Interviewer: The target is the BRCT domain of nibrin from Pongo abelii: GKTFIFLNAKQHKKLSSAVVFGGGEARLITEENEEEHNFFLAPGTCVVDTGITNSQTLIPDCQKKWIQSIMDMLQRQGLRPIPEAEIGLAVI

The starting design is a 92-residue minibinder: PSPREMAVIRHVVADLMVDIAERHRNGETRDYYAPYFTDEFLRDAKRLRRRISDIVDRPGGSARLVRRLFAEFRRLVRRRIGPHANIPYLNQ

How does it sit on the target?

Designer: The binder's first helix lays M6, I9 and V13 against target F21, while L16, M17 and I20 meet target L15, G88 and A85, and R23 forms a salt bridge with target E84. Binder loop residues Y33 and F37 gather around target A85, and the third helix covers target L89 and I92. All the structures and binding effects here come from computation, not measurement.

Interviewer: Binder loop residue D31 only grazes target P83. Is the D31V variant predicted to bind better or worse than the start?

Designer: Neither; about the same, so D31 stays. Valine finds no lasting contact, and the pose shifts: binder V13 and M17 reach target V91 and L89, while other contacts go, including binder F37 with target A85. The gains and losses may cancel.

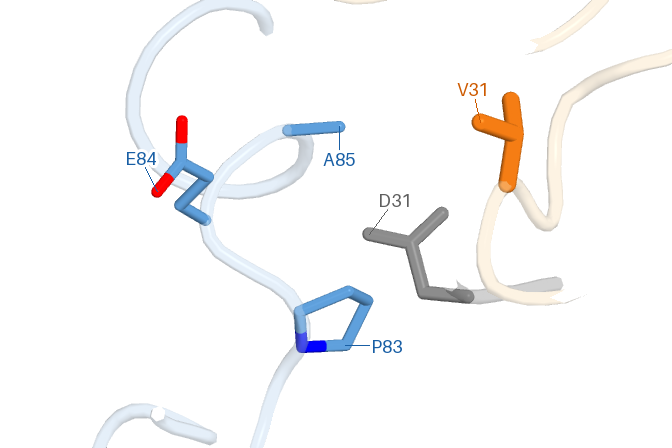
D31V near target P83, E84 and A85, with the old side chain gray, the new one orange and target residues blue. Throughout, dashed lines are the polar contacts of just the one model drawn; the discussion ignores those that don't recur across predictions.

Interviewer: Binder F37, in a loop, rests on target A85. Would ordering F37I be expected to give me a better binder?

Designer: No, a worse one is predicted, and the variant cannot be placed reliably on the target. Alanine offers only a small surface, and phenylalanine's particular size and shape may be what covers it well.

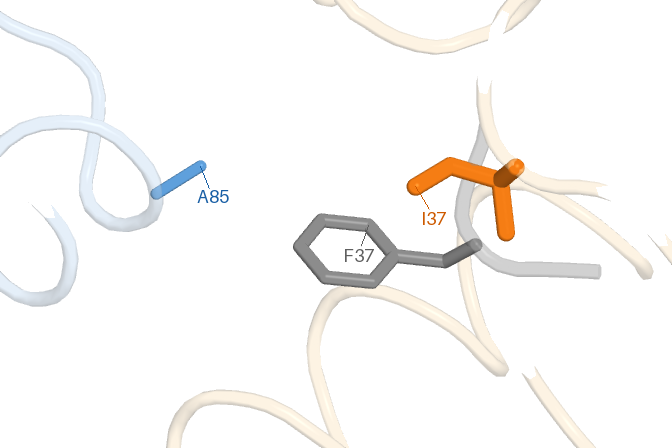
F37I beside target A85.

Interviewer: In the binder's first helix, I9 lies against target F21. Should I9R go into the affinity-maturation round?

Designer: Yes; it seems to boost predicted binding greatly, and it becomes the current lead. Arginine still meets F21. Binder V12 joins it there and V13 reaches target V91 and I92, though binder M6 leaves F21 and contacts with target R80 and F4 go. Arginine's long chain and flat charged tip can lie along an aromatic ring, which may let the helix settle better.

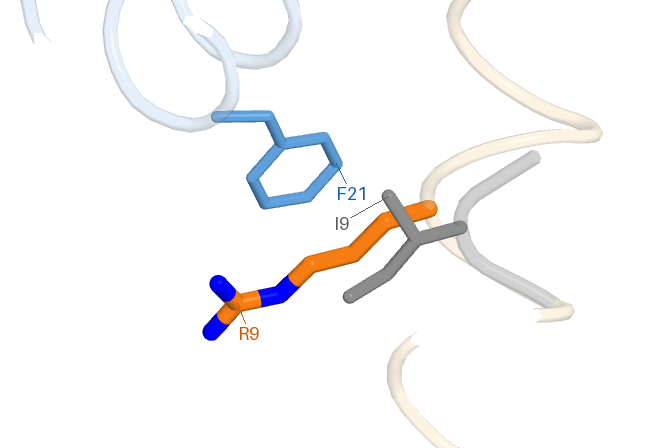
I9R beside target F21.

Interviewer: Binder loop residue Y89 touches target K2, E86 and A90, hydrogen bonding to E86. Is Y89H modelled to bind better or worse than the current lead?

Designer: About the same, so it is not kept. Histidine retains the hydrogen bond and the K2 contact and meets target C46 and I82. One polar ring apparently stands in for another.

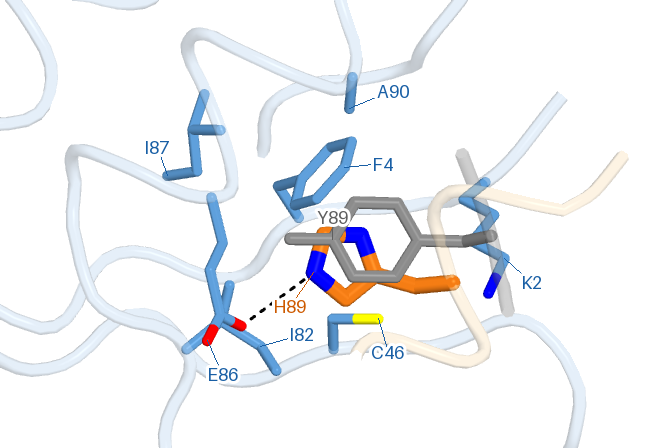
Y89H among target K2, C46, I82, E86 and A90.

Interviewer: Binder Y33 spans target P83, A85 and E86 from its loop and hydrogen bonds to E86. Would Y33K be a better one to order?

Designer: No, it is predicted to be a far worse binder, with no dependable placement. Lysine might look like a partner for target E86, but the proline and alanine alongside probably prefer nonpolar cover to a charge.

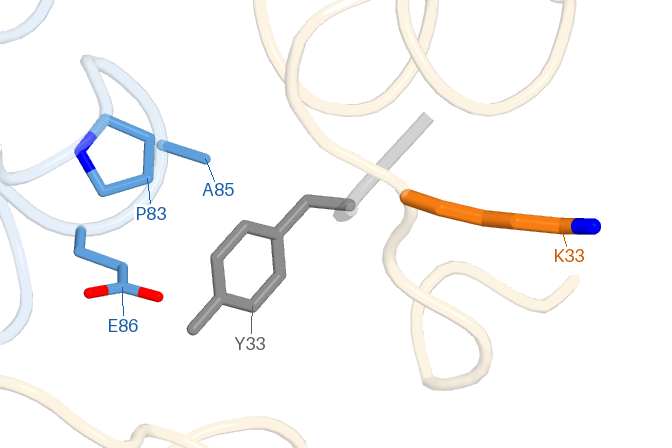
Y33K beside target P83, A85 and E86.

Interviewer: Should Y33M, replacing that same tyrosine, go into the maturation round?

Designer: Optional; computed binding seems unaffected, and the lead keeps tyrosine. Methionine holds only target A85, but binder Y32 now hydrogen bonds to target E86, D31 meets target P83, and R30 makes a backbone hydrogen bond with target G51. This suggests neighbors can compensate if position 33 still offers a nonpolar surface.

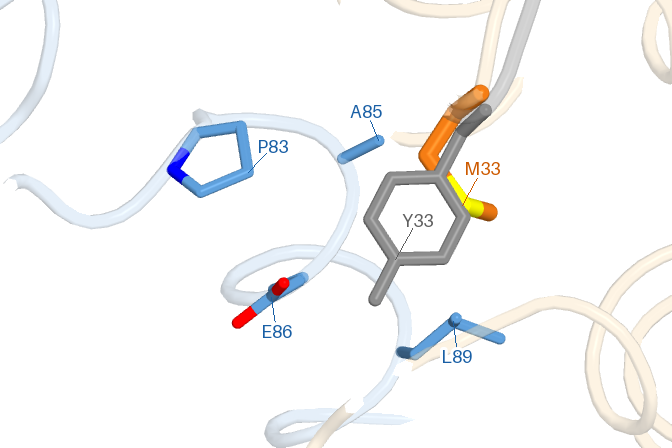
Y33M with target P83, A85, E86 and L89.

Interviewer: Binder loop residue N86 now just brushes target R80. Would you expect N86V to bind better or worse?

Designer: Neither; the prediction is about level, and the lead is unchanged. Valine leans on target R80, while binder Y89 stops packing against target E86, possibly an even trade.

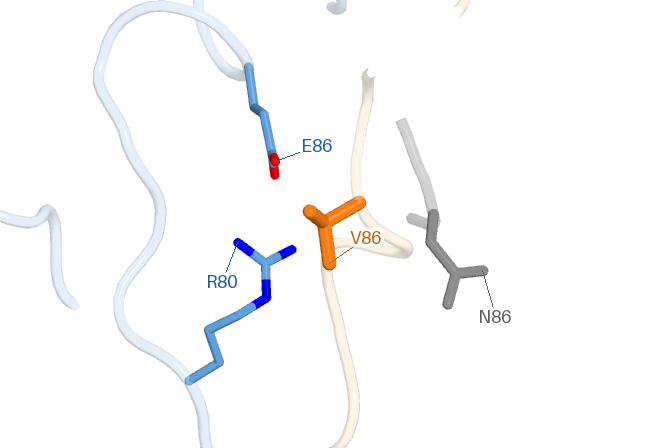
N86V near target R80 and E86.

Interviewer: Binder E28, also in a loop, skims target I52, T53 and Q56. Would ordering E28N improve on what I have?

Designer: No, expect an equivalent binder, so E28 stays. Asparagine hydrogen bonds to target Q56, and binder D31 settles against target P83. The new bond may do little more than replace one to water.

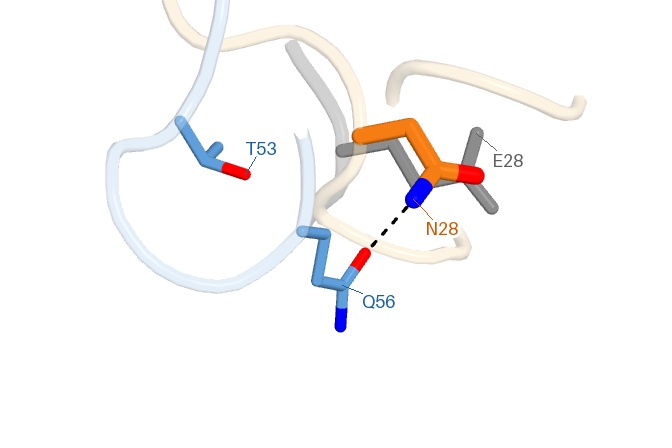
E28N near target T53 and Q56.

Interviewer: Its loop neighbor T29 makes only glancing contact with target T53 and E84. Does T29L belong in the maturation round?

Designer: Yes; it seems to strengthen modelled binding, and it joins I9R in the current lead. Leucine fits against target G51 and E84, and binder R23 now lies against target K14, although binder Y89 loses its packing with target E86. The larger nonpolar side chain probably fills space that threonine leaves open.

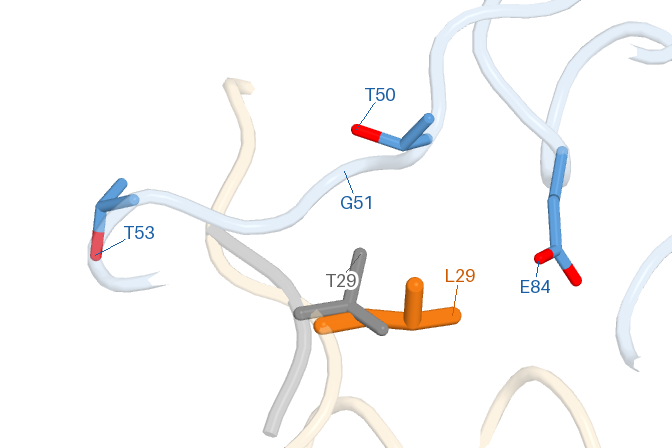
T29L among target T50, G51, T53 and E84.

Interviewer: Binder M17, in the first helix, sits over target G88. Is M17T predicted to bind better or worse?

Designer: Far worse, and no trustworthy bound arrangement emerges. Glycine has no side chain, so it probably leaves a hollow in the target helix that long, flexible methionine can reach. Threonine is shorter, more polar and less suited to a helix.

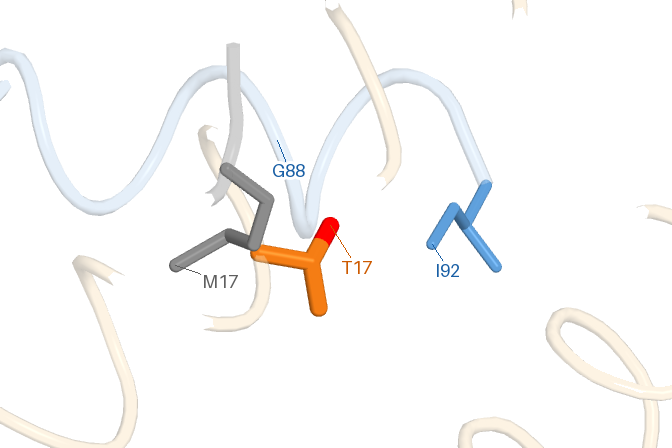
M17T near target G88 and I92.

Interviewer: In the binder's third helix, R74 lies along target I92. Would ordering R74M get me a better predicted binder?

Designer: No, a far worse one, whose position on the target is uncertain. Methionine can mimic arginine's nonpolar stem, so the loss hints that the charged tip matters too, although the I92 contact does not show why.

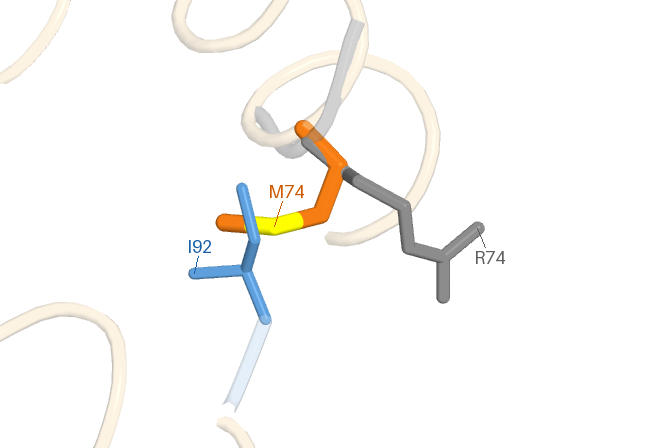
R74M beside target I92, with the variant laid onto the earlier design's pose.

Interviewer: Binder N91, in the terminal loop, hardly reaches target R80. Should N91L go forward for maturation?

Designer: Optional; predicted binding seems unchanged, and it is left out. Leucine only brushes target K2 and A90, probably burying too little surface to matter.

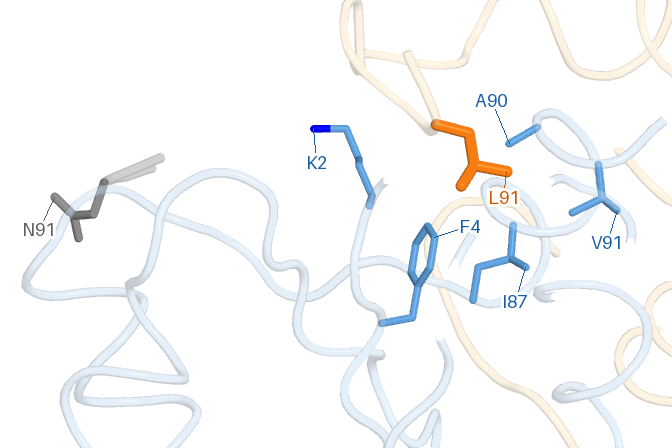
N91L near target K2, F4 and A90, with the old binder laid onto the new pose.

Interviewer: Binder L16, in the first helix, contacts target L15 and A18. Would L16V be expected to bind better or worse than the current lead?

Designer: Better, by prediction, so it is carried forward with I9R and T29L. Valine keeps target A18 and gives up L15. A smaller side chain may let the helix sit more comfortably, but the contacts alone do not explain the gain.

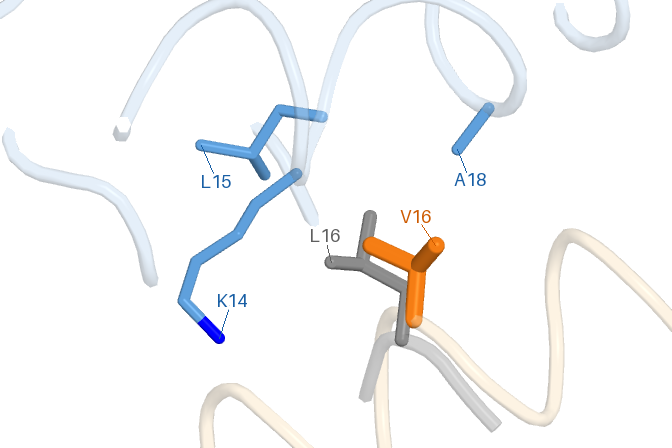
L16V beside target K14, L15 and A18.

Interviewer: Back to binder R74 and its contact with target I92. Would R74I be a better design to order?

Designer: No, its computed binding is far worse. Isoleucine still touches target I92, but binder V13 and F70 both lose hold of that residue. With both nonpolar replacements faring badly, arginine's reach and charge may help organize this patch.

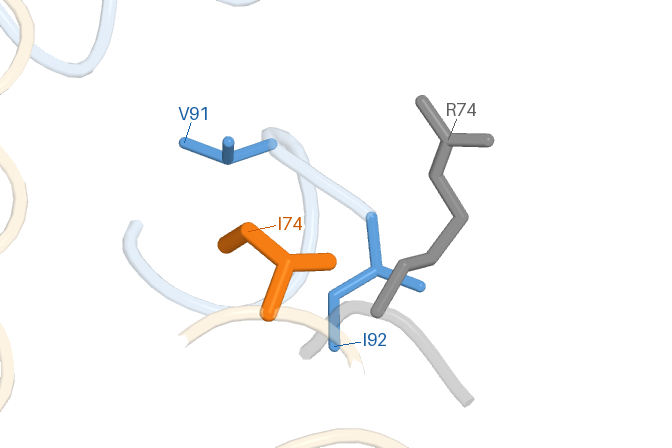
R74I beside target V91 and I92.

Interviewer: The binder's own A85, in a loop, lightly touches target L89. Should A85E enter the maturation round?

Designer: Optional; modelled binding seems unaffected, so alanine stays. Glutamate lies against target E86 and L89, but brings its negative charge close to that of E86. Repulsion may offset the added packing.

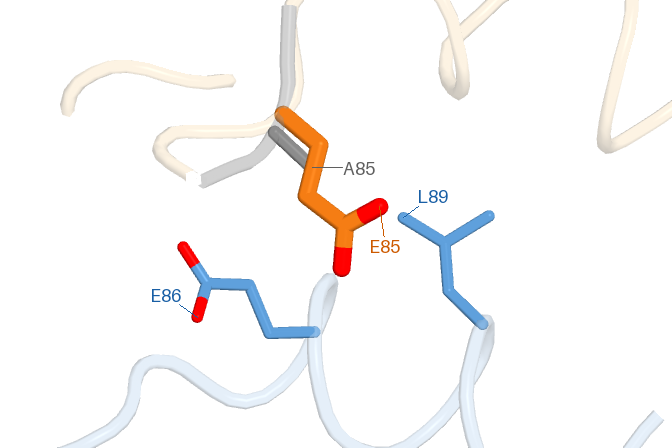
Binder A85E near target E86 and L89.

Interviewer: In this lead, binder Y89 only skims target E86. Does Y89I come out better or worse?

Designer: Neither; predicted binding is about the same, and tyrosine remains. Isoleucine has no persistent target contact. Together with the histidine variant, that suggests this loop position contributes little.

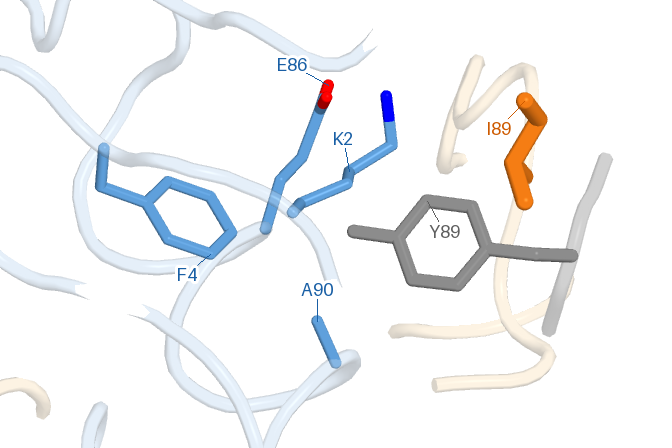
Y89I with target K2, F4, E86 and A90.

Interviewer: Binder loop residue I87 has no stable contact with the target in this lead. Would ordering I87V gain me anything?

Designer: No, an equivalent binder is expected, and the lead stands. Valine makes no stable contact either, so trimming a carbon probably goes unnoticed at the interface.

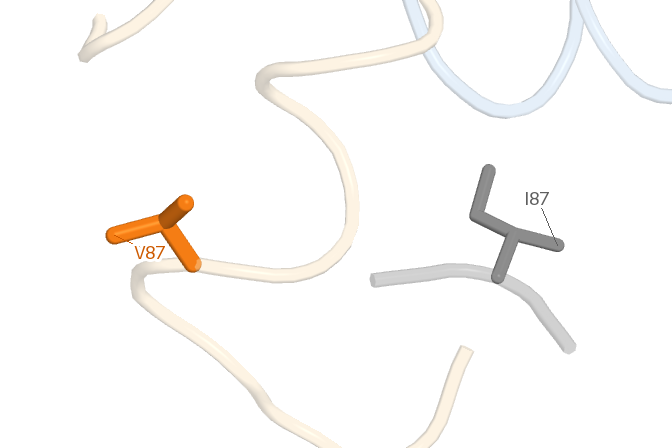
I87V with the old binder laid onto the new pose and no target residue near enough to draw.

Interviewer: Binder I81, in the third helix, rests against target L89. Should I81W go into the maturation round?

Designer: No; it seems to undermine predicted binding severely. Tryptophan keeps the L89 contact, binder F73 meets target I92, and binder Y89 gains contacts with target K2 and C46. Those additions do not explain the drop, though the bulky ring may strain the fit.

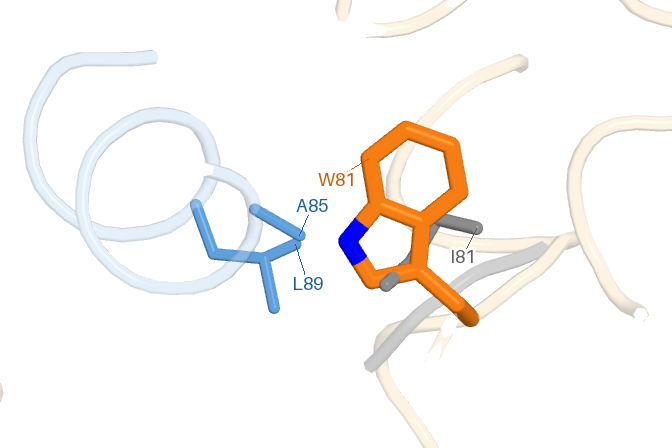
I81W beside target A85 and L89.

Interviewer: Binder F37 still covers target A85 from its loop. Is F37W predicted to bind better or worse?

Designer: Worse, so phenylalanine stays. Tryptophan still meets target A85, and binder Y89 picks up target I82, so the contacts offer no clear cause. Since smaller isoleucine and larger tryptophan both lose ground, the site probably fits phenylalanine closely.

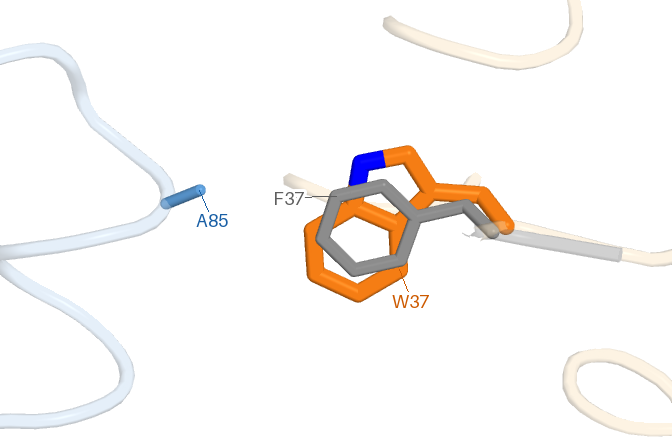
F37W beside target A85.

Interviewer: Which design ranks best overall?

Designer: The one carrying the swaps I9R, L16V and T29L. It is predicted to bind far better than the start, with a confidently modelled interface. Its sequence is: PSPREMAVRRHVVADVMVDIAERHRNGELRDYYAPYFTDEFLRDAKRLRRRISDIVDRPGGSARLVRRLFAEFRRLVRRRIGPHANIPYLNQ

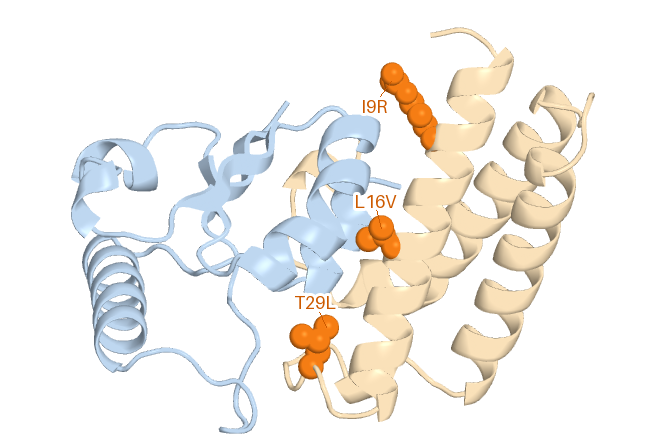
The final complex, with the target pale blue, the binder pale orange and the side chains changed by I9R, L16V and T29L as orange spheres.

Interviewer: So what does this target want from a binder?

Designer: The predictions favor closely fitted, largely nonpolar contact with its helices. On the binder's first helix, that means arginine at 9 against target F21, compact valine at 16 against target A18, and long methionine at 17 over target G88. Binder D19 and R23 add salt bridges to target K14 and E84, though no swap tests them.

In the binder's loops, they favor leucine at 29 against target G51 and E84, with tyrosine or methionine at 33 and phenylalanine at 37 over target A85. On the third helix, they favor arginine at 74 against target I92 and isoleucine at 81 against target L89.

They argue against threonine at binder position 17, lysine at 33, isoleucine or tryptophan at 37, methionine or isoleucine at 74, and tryptophan at 81. The swaps at 28, 31 and in the terminal loop make little predicted difference, even when they add contacts. Size and shape at the central positions appear to matter more than extra contact at the edges.